Target, the outer membrane lipoprotein carrier protein LolA from Marinimicrobia bacterium: MLSTLFLSLTLLFSAFSYNAWLEKFRTSLHQPKGVQFSITITQNELNTISLTSAFVQMQDSSKMAIDMEKEVIIVTGDTIKTFNKITKQLIIDKIISSEFGLFTLIKGNINHSYLTKTNLMKDYVRLYFKIDEYDYSGFFEIRKDGTPQKMHLSFAQDQYIKIDVSNFKAGLKNNDFFALPRFEEVINLYE

Starting design, a 63-residue minibinder: MRKYYEVLLKAKSGSWFERYFMEDEDGKLYVYDPYGGRFGPAERILKRVIDYKIVKELESDEE

Predicted starting complex, target first:
Amino acid sequence: MLSTLFLSLTLLFSAFSYNAWLEKFRTSLHQPKGVQFSITITQNELNTISLTSAFVQMQDSSKMAIDMEKEVIIVTGDTIKTFNKITKQLIIDKIISSEFGLFTLIKGNINHSYLTKTNLMKDYVRLYFKIDEYDYSGFFEIRKDGTPQKMHLSFAQDQYIKIDVSNFKAGLKNNDFFALPRFEEVINLYE
Amino acid sequence: MRKYYEVLLKAKSGSWFERYFMEDEDGKLYVYDPYGGRFGPAERILKRVIDYKIVKELESDEE
Repeated sequence: MLSTLFLSLTLLFSAFSYNAWLEKFRTSLHQPKGVQFSITITQNELNTISLTSAFVQMQDSSKMAIDMEKEVIIVTGDTIKTFNKITKQLIIDKIISSEFGLFTLIKGNINHSYLTKTNLMKDYVRLYFKIDEYDYSGFFEIRKDGTPQKMHLSFAQDQYIKIDVSNFKAGLKNNDFFALPRFEEVINLYE
Repeated sequence: MRKYYEVLLKAKSGSWFERYFMEDEDGKLYVYDPYGGRFGPAERILKRVIDYKIVKELESDEE
């Protein structure tokens, strides 16, 4: 009786997909002191290629700030704040969709069950994934210590997001990374 | 051929703010979602504003 139950629980537990490299990656992103890094975002969407540089700070898995040339985006829980550096407008909205995209890619938030292949190379590891529900695929490329260097998400056709990571390190640049420049106007889009 | 627009949207407060729209070959409108990093259906934002106007068509950049 107990041996049968123990075996059943062991089989159930072993049926869950687990990838130690993905957990090492997540651990590198969710350090207690937070993390900071620079990114270059390359997007090809409908025959237009764009390139954006940004500075990222993350803490507590629920807090992220992305500082770009024309805007700052701050996410806290389900609230997104977008500050336009030109107009000085602050737009506040709620994150209603949990669809996998740019921010979930930066956070490394992917289910272990979506991983399809792990390639170990001399200086890095690639974690390939596929999300069949949306026909998405991509990979995370991490150093052997788990820190990220590249992220890639492909949508159904010739549309993709590529993220190149540089200057990754523990800690935040400042203790108040939610501090926005003075804004002239607030636009609240949530209900 | 797809077209890209700079669009001003009028919030319920009466304030105008900018978003980028894309029109596909069938004439359907999409709005850029900075959180998702892609264009999604424009009705998602249009049902939450009281007016909009197309400011200009952006050149399709091949560079």

The site on LolA comprised strand residues, including Q43, I91, D93, Y136, F155 and I187, together with the I95–G101 loop and the helical residues L102 and F103. In the starting design, binder F17 lay against target I91, I187 and L189, while binder Y35 and G36 made backbone hydrogen bonds to target F103 and L102. Binder R38 and R48 formed salt bridges with target E99 and D93, respectively. All structures and outcomes described here were computed, and none was tested experimentally.

Each variant was made from, and compared with, the best design up to that point, termed the working design.

## Variant 1: F17Y/Y32T

With F17Y/Y32T in place, predicted binding fell sharply. Y17, on the binder's second strand, kept the contacts of F17 with target I91, I187 and L189. On the third strand, T32 lost the hydrogen bond from Y32 to target Q43, and the binder adopted a different pose. Either the lost bond or a hydroxyl beside a hydrophobic patch could have been responsible.

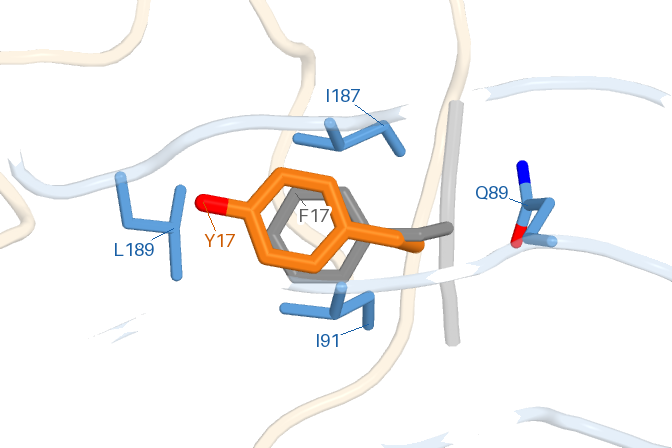
F17Y beside target Q89, I91, I187 and L189, with the old side chain in gray, the new one in orange and target residues in blue. Only one of the repeated predictions is pictured each time, with dashes for its possible hydrogen bonds; the discussion ignores those that don't recur across predictions.

## Variant 2: R2L/R38V

R2L/R38V was predicted to be strongly unfavorable. Binder loop position 2 touched target L46 as either residue. On the fourth strand, R38 had paired with target E99, hydrogen-bonded to Y136 and the F100 backbone, and rested against Y136 and F155, whereas V38 only grazed F100. Valine was probably too short to reach the aromatic pair. Binder D33 also came near the like-charged target E99.

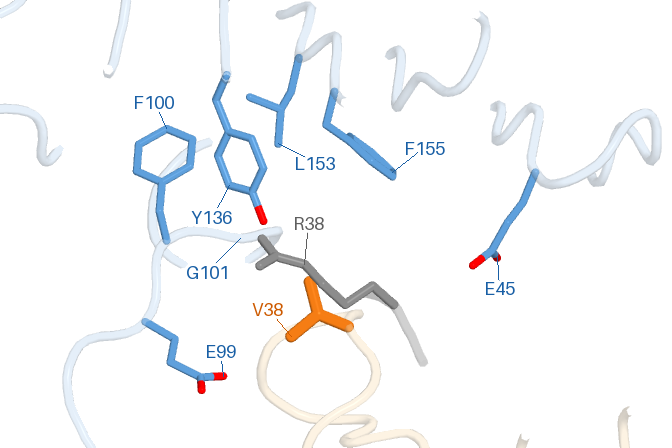
R38V with target E99, F100, Y136 and F155.

## Variant 3: Y4K/R38V

The computed verdict on Y4K/R38V was detrimental. K4, on the first strand, formed a salt bridge with target E45, which Y4 had only brushed. V38 touched target E99 but lost the arginine's polar bonds and aromatic contacts, and the binder sat differently. The new salt bridge apparently did not make up for those losses.

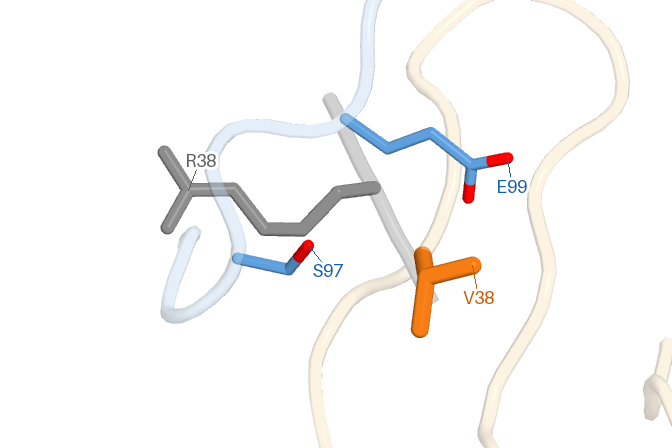
R38V near target S97 and E99, with the old binder superposed on the new pose.

## Variant 4: F17S/R44S

With F17S/R44S, modelled binding dropped steeply. The binder could not be placed reliably, so no new contacts could be assigned. R44, in the binder's helix, had made no persistent contact, whereas F17 had covered target I91, I187 and L189. Loss of that hydrophobic ring was therefore the likelier cause.

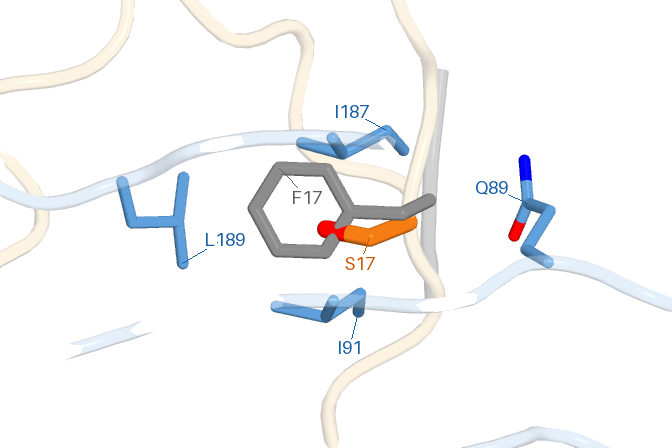
F17S with target Q89, I91, I187 and L189, the variant superposed on the earlier design's pose.

## Variant 5: Y35R/G36F

Y35R/G36F had essentially no predicted effect. In this binder loop, R35 gave up the tyrosine's contacts with target V75, I80, I95 and F103 for a salt bridge to D93 and contact with I96. F36 kept the backbone bond to target L102 and lay against I96 and E99, while binder R44 gained a salt bridge to E99. Gains and losses may have cancelled, and the changes were not kept.

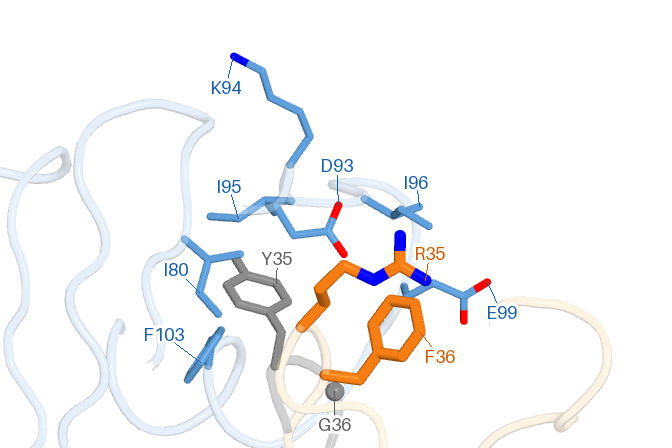
Y35R/G36F among target I80, D93, I95, I96, E99 and F103.

## Variant 6: S15R/S60T

S15R/S60T was computed to be detrimental. On the second strand, R15 replaced the serine's hydrogen bond to target E185 with a salt bridge and still touched I187. Binder loop position 60 remained at the margin of target T48. These contacts did not explain the decline.

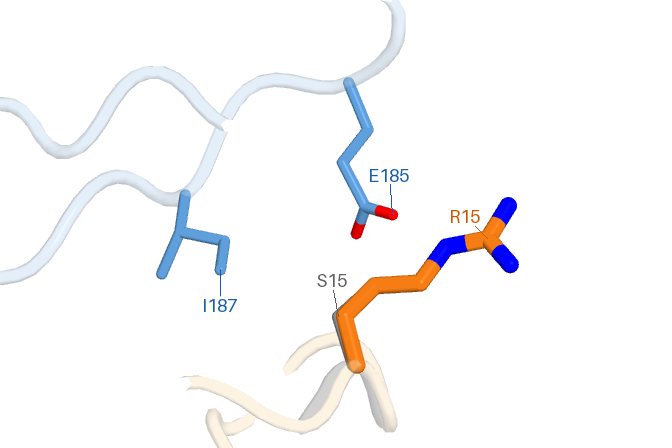
S15R beside target E185 and I187.

## Variant 7: G36F

With G36F alone, predicted binding stayed level, and the change was set aside. The backbone bond to target L102 persisted, and the new ring lay along S97, E99 and G101. This polar stretch of the target seemed to have room for a large hydrophobic group but little to offer it. The result also suggested that Y35R had been roughly neutral in variant 5.

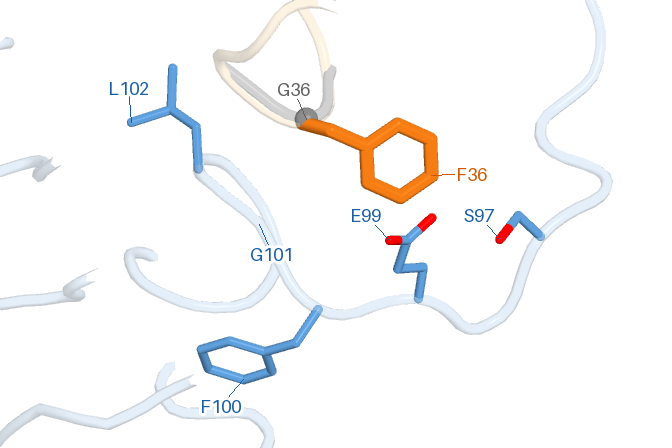
G36F with target S97, E99, G101 and L102.

## Variant 8: R38Y/F39L

R38Y/F39L was unfavorable in the prediction. The pose changed, and both fourth-strand residues found new partners. Y38 left target Y136 and F155 for S97 and E99, making a backbone bond to S97, while L39 moved from target E45 to D93 and I95. An aromatic residue at position 38 thus did not ensure contact with the target's aromatic pair.

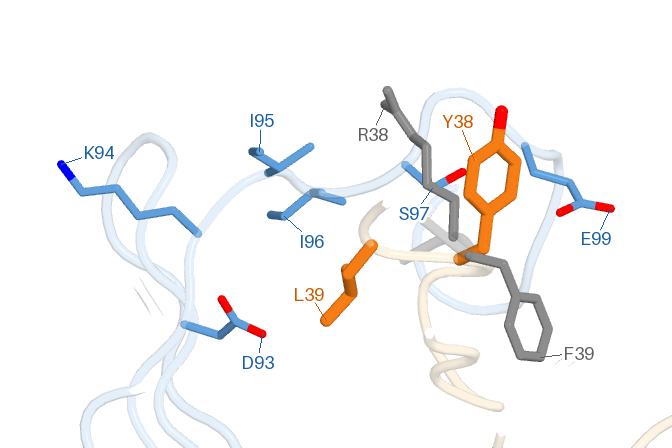
R38Y/F39L near target D93, I95, S97 and E99, with the old binder superposed on the new pose.

## Variant 9: S15Q/M22F

For S15Q/M22F, the computed verdict was detrimental. Q15 kept the contacts with target E185 and I187 and added a hydrogen bond to the V186 backbone. Position 22, on the same binder strand, made no lasting contact before or after. Elsewhere, binder Y35 lost its backbone bond to target F103, and binder R38 its bonds to target E99 and F100, which may have outweighed the local gain.

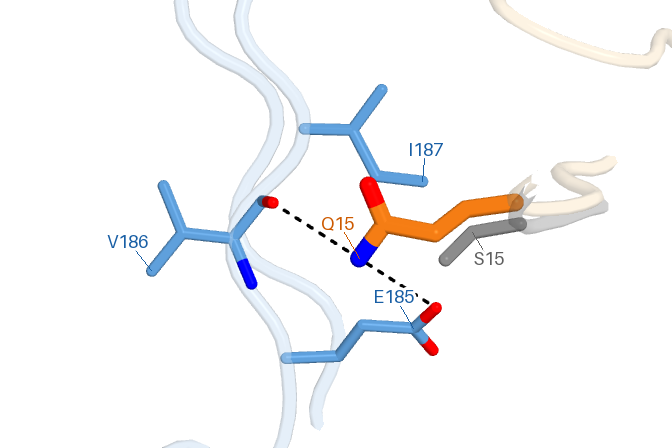
S15Q beside target E185, V186 and I187.

## Variant 10: R2N/S15N

With R2N/S15N in place, predicted binding fell markedly. N2 kept little of the arginine's contact with target L46, and binder Y35 lost contact with target V75. N15 still hydrogen-bonded to target E185 and touched I187. These modest differences did not readily account for so large a fall.

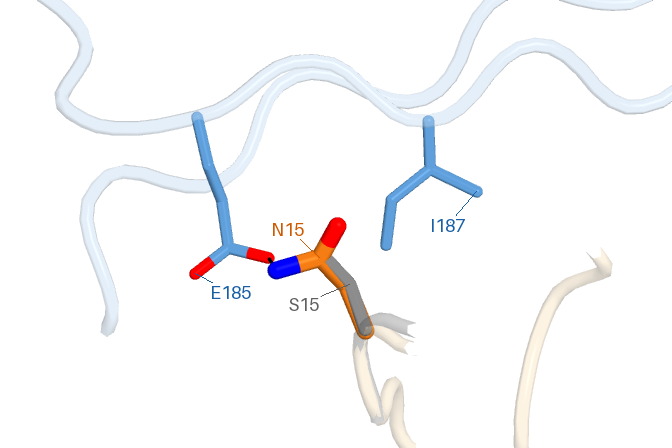
S15N beside target E185 and I187.

## Variant 11: G36T/E63R

G36T/E63R was predicted to be favorable and replaced the starting sequence as the working design. T36 preserved the backbone bond to target L102, and the C-terminal R63 reached target S50, whereas E63 had had no stable partner. Binder R2 and Y4 gained hydrogen bonds to target Q157 and E45, and binder P34 met target I80. Binder Y32 and R38 lost their bonds to target Q43 and F100. A more positive binder may have suited this acidic site, but neither change was tested alone.

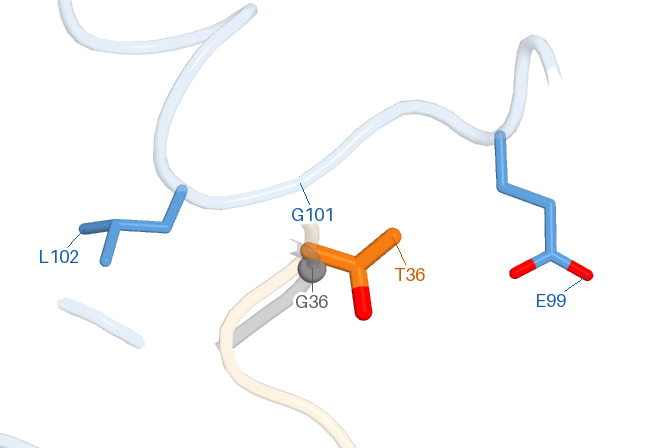
G36T with target E99, G101 and L102.

## Variant 12: R38M/F39Y

R38M/F39Y was computed to be beneficial and was carried forward. M38 gave up the hydrogen bond to target Y136 but stayed against Y136 and F155, while Y39 touched target E45 more lightly than F39 had. Binder Y32 regained its bond to target Q43, and binder R2 paired with target E45, although binder D33 approached the like-charged E99. Methionine plausibly supplied the reach of arginine without placing a charge against aromatic rings, but its contribution could not be separated from that of F39Y.

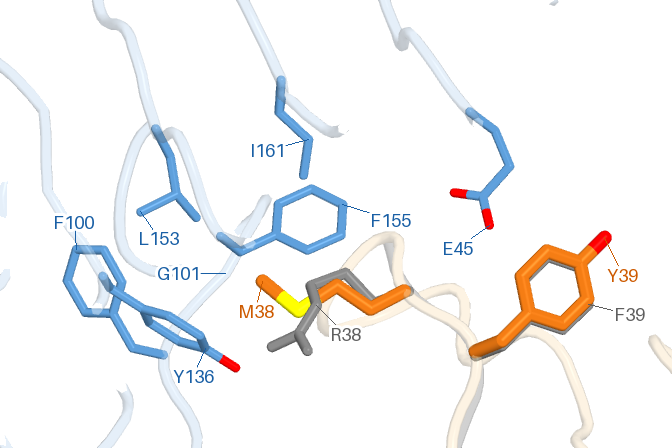
R38M/F39Y with target E45, Y136, L153, F155 and I161.

## Variant 13: Y35P/T36F

With Y35P/T36F, modelled binding fell. P35 retained target I80 and F103 and made backbone bonds with L102 and F103, but no longer reached I95. F36 added target S97 to the threonine's contacts, and binder Y4 lost contact with target E45. Proline may have constrained the loop unfavorably, although removal of the threonine could also have mattered.

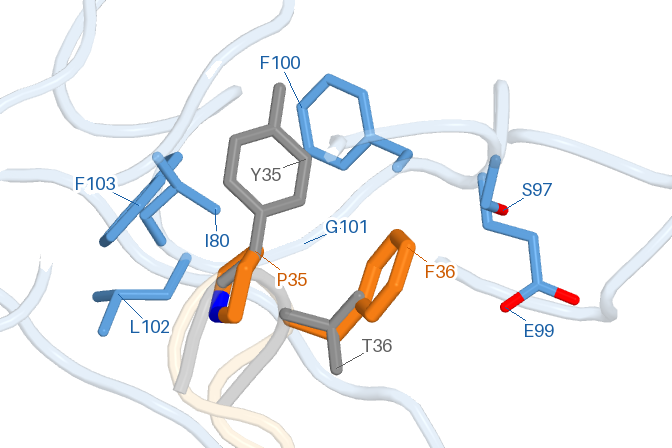
Y35P/T36F among target I80, S97, E99, L102 and F103.

## Variant 14: M38R/R63E

The double reversion M38R/R63E was predicted to be unfavorable. R38 recovered its salt bridge to target E99 and hydrogen bond to Y136, while E63 lost the hydrogen bond and packing that R63 had by then made with target T48. Binder Y4 and T36 also lost contact with target E45 and E99, respectively. The result supported keeping M38, R63 or both, without distinguishing between them.

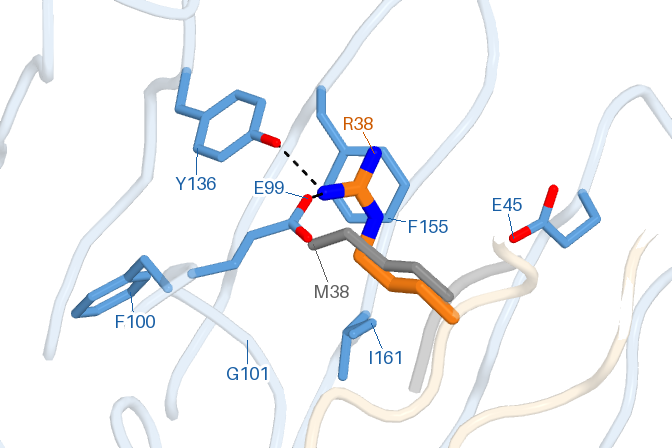
M38R with target E99, F100, Y136 and F155.

## Variant 15: R48K

The computed verdict on R48K was beneficial, and the change joined the working design. In the binder's helix, K48 kept the salt bridge to target D93 and lay against L189 instead of hydrogen-bonding to its backbone. Binder Y35 also gained contact with target S97 and a hydrogen bond to its backbone. The gain belonged to this single change, perhaps because the slimmer lysine fitted better between an acidic and a hydrophobic residue.

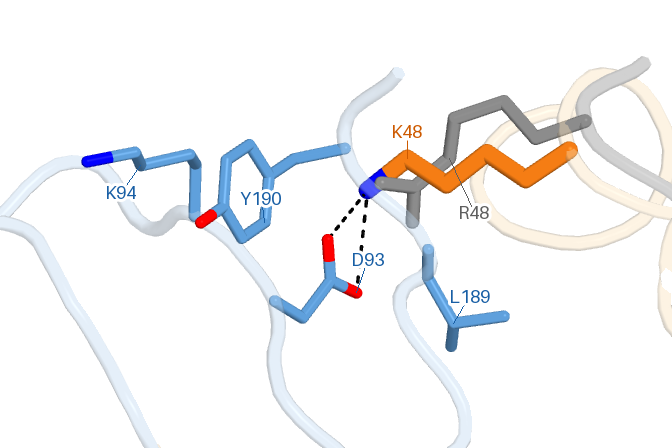
R48K beside target D93, K94, L189 and Y190.

## Variant 16: P34A

With P34A in place, predicted binding was about unchanged, and proline was retained. Both residues at this binder loop position only skimmed target I73, L102 and F103. Binder Y35 lost its new interactions with target S97 at no evident cost, suggesting that they were not the main source of the preceding gain.

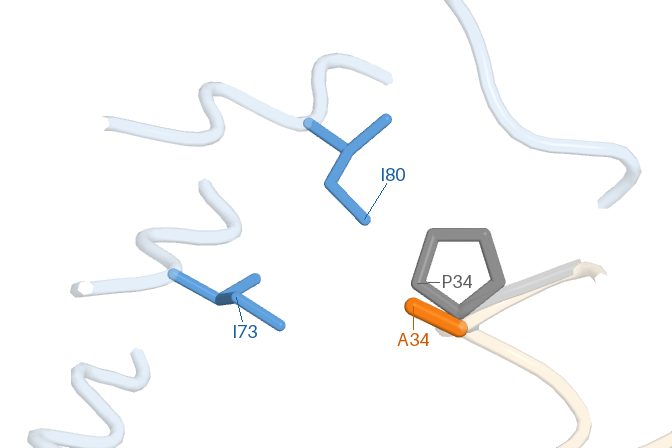
P34A near target I73 and I80.

## Variant 17: K48N/R63E

K48N/R63E was predicted to be unfavorable. N48 hydrogen-bonded to the backbone of target L189 but lost the salt bridge to D93, and E63 lost contact with target T48. Binder R44 switched from target E99 to D93, and binder Y35 parted from target S97. Both changes made the binder less positive, a plausible disadvantage at this site, and either could have caused the decline.

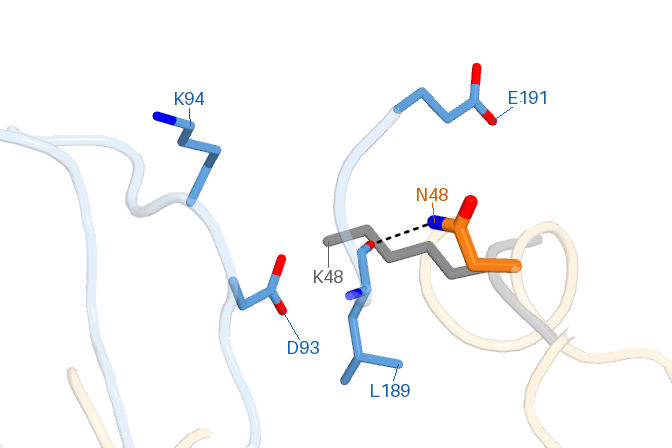
K48N beside target D93, K94, L189 and E191.

## Final design and preferences of the site

The best design was variant 15, which carried G36T/R38M/F39Y/R48K/E63R. It was predicted to bind far better than the starting design, with a confidently modelled interface.

Final sequence: MRKYYEVLLKAKSGSWFERYFMEDEDGKLYVYDPYTGMYGPAERILKKVIDYKIVKELESDER

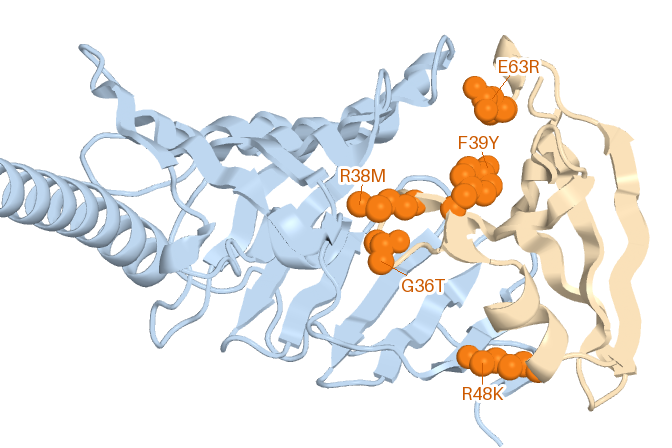
The final complex, with the target in pale blue, the binder in pale orange and side chains that differ from the start as orange spheres.

The predictions favored a binder that covered two hydrophobic areas: target I91, I187 and L189 with phenylalanine at position 17, and target Y136 and F155 with a long, flexible side chain at position 38, methionine in the best design. They also favored a positive residue at position 48 facing target D93, with lysine ahead of arginine. Binder residues 35–37 supplied backbone bonds to target F103, L102 and Q43, and side chains in this stretch had some latitude, since arginine at 35 and phenylalanine at 36 were tolerated. The best design also kept a small hydrogen-bonding serine at 15 for target E185, tyrosine at 32 for target Q43, and arginine at 63 near target T48.

The predictions disfavored variants with serine or tyrosine at binder position 17, valine or tyrosine at 38, larger residues at 15, proline at 35, asparagine at 48 or glutamate at 63, although each was seen only alongside a second change. Added salt bridges and hydrogen bonds did not reliably improve predicted binding, and every variant reported to adopt a different pose fared worse.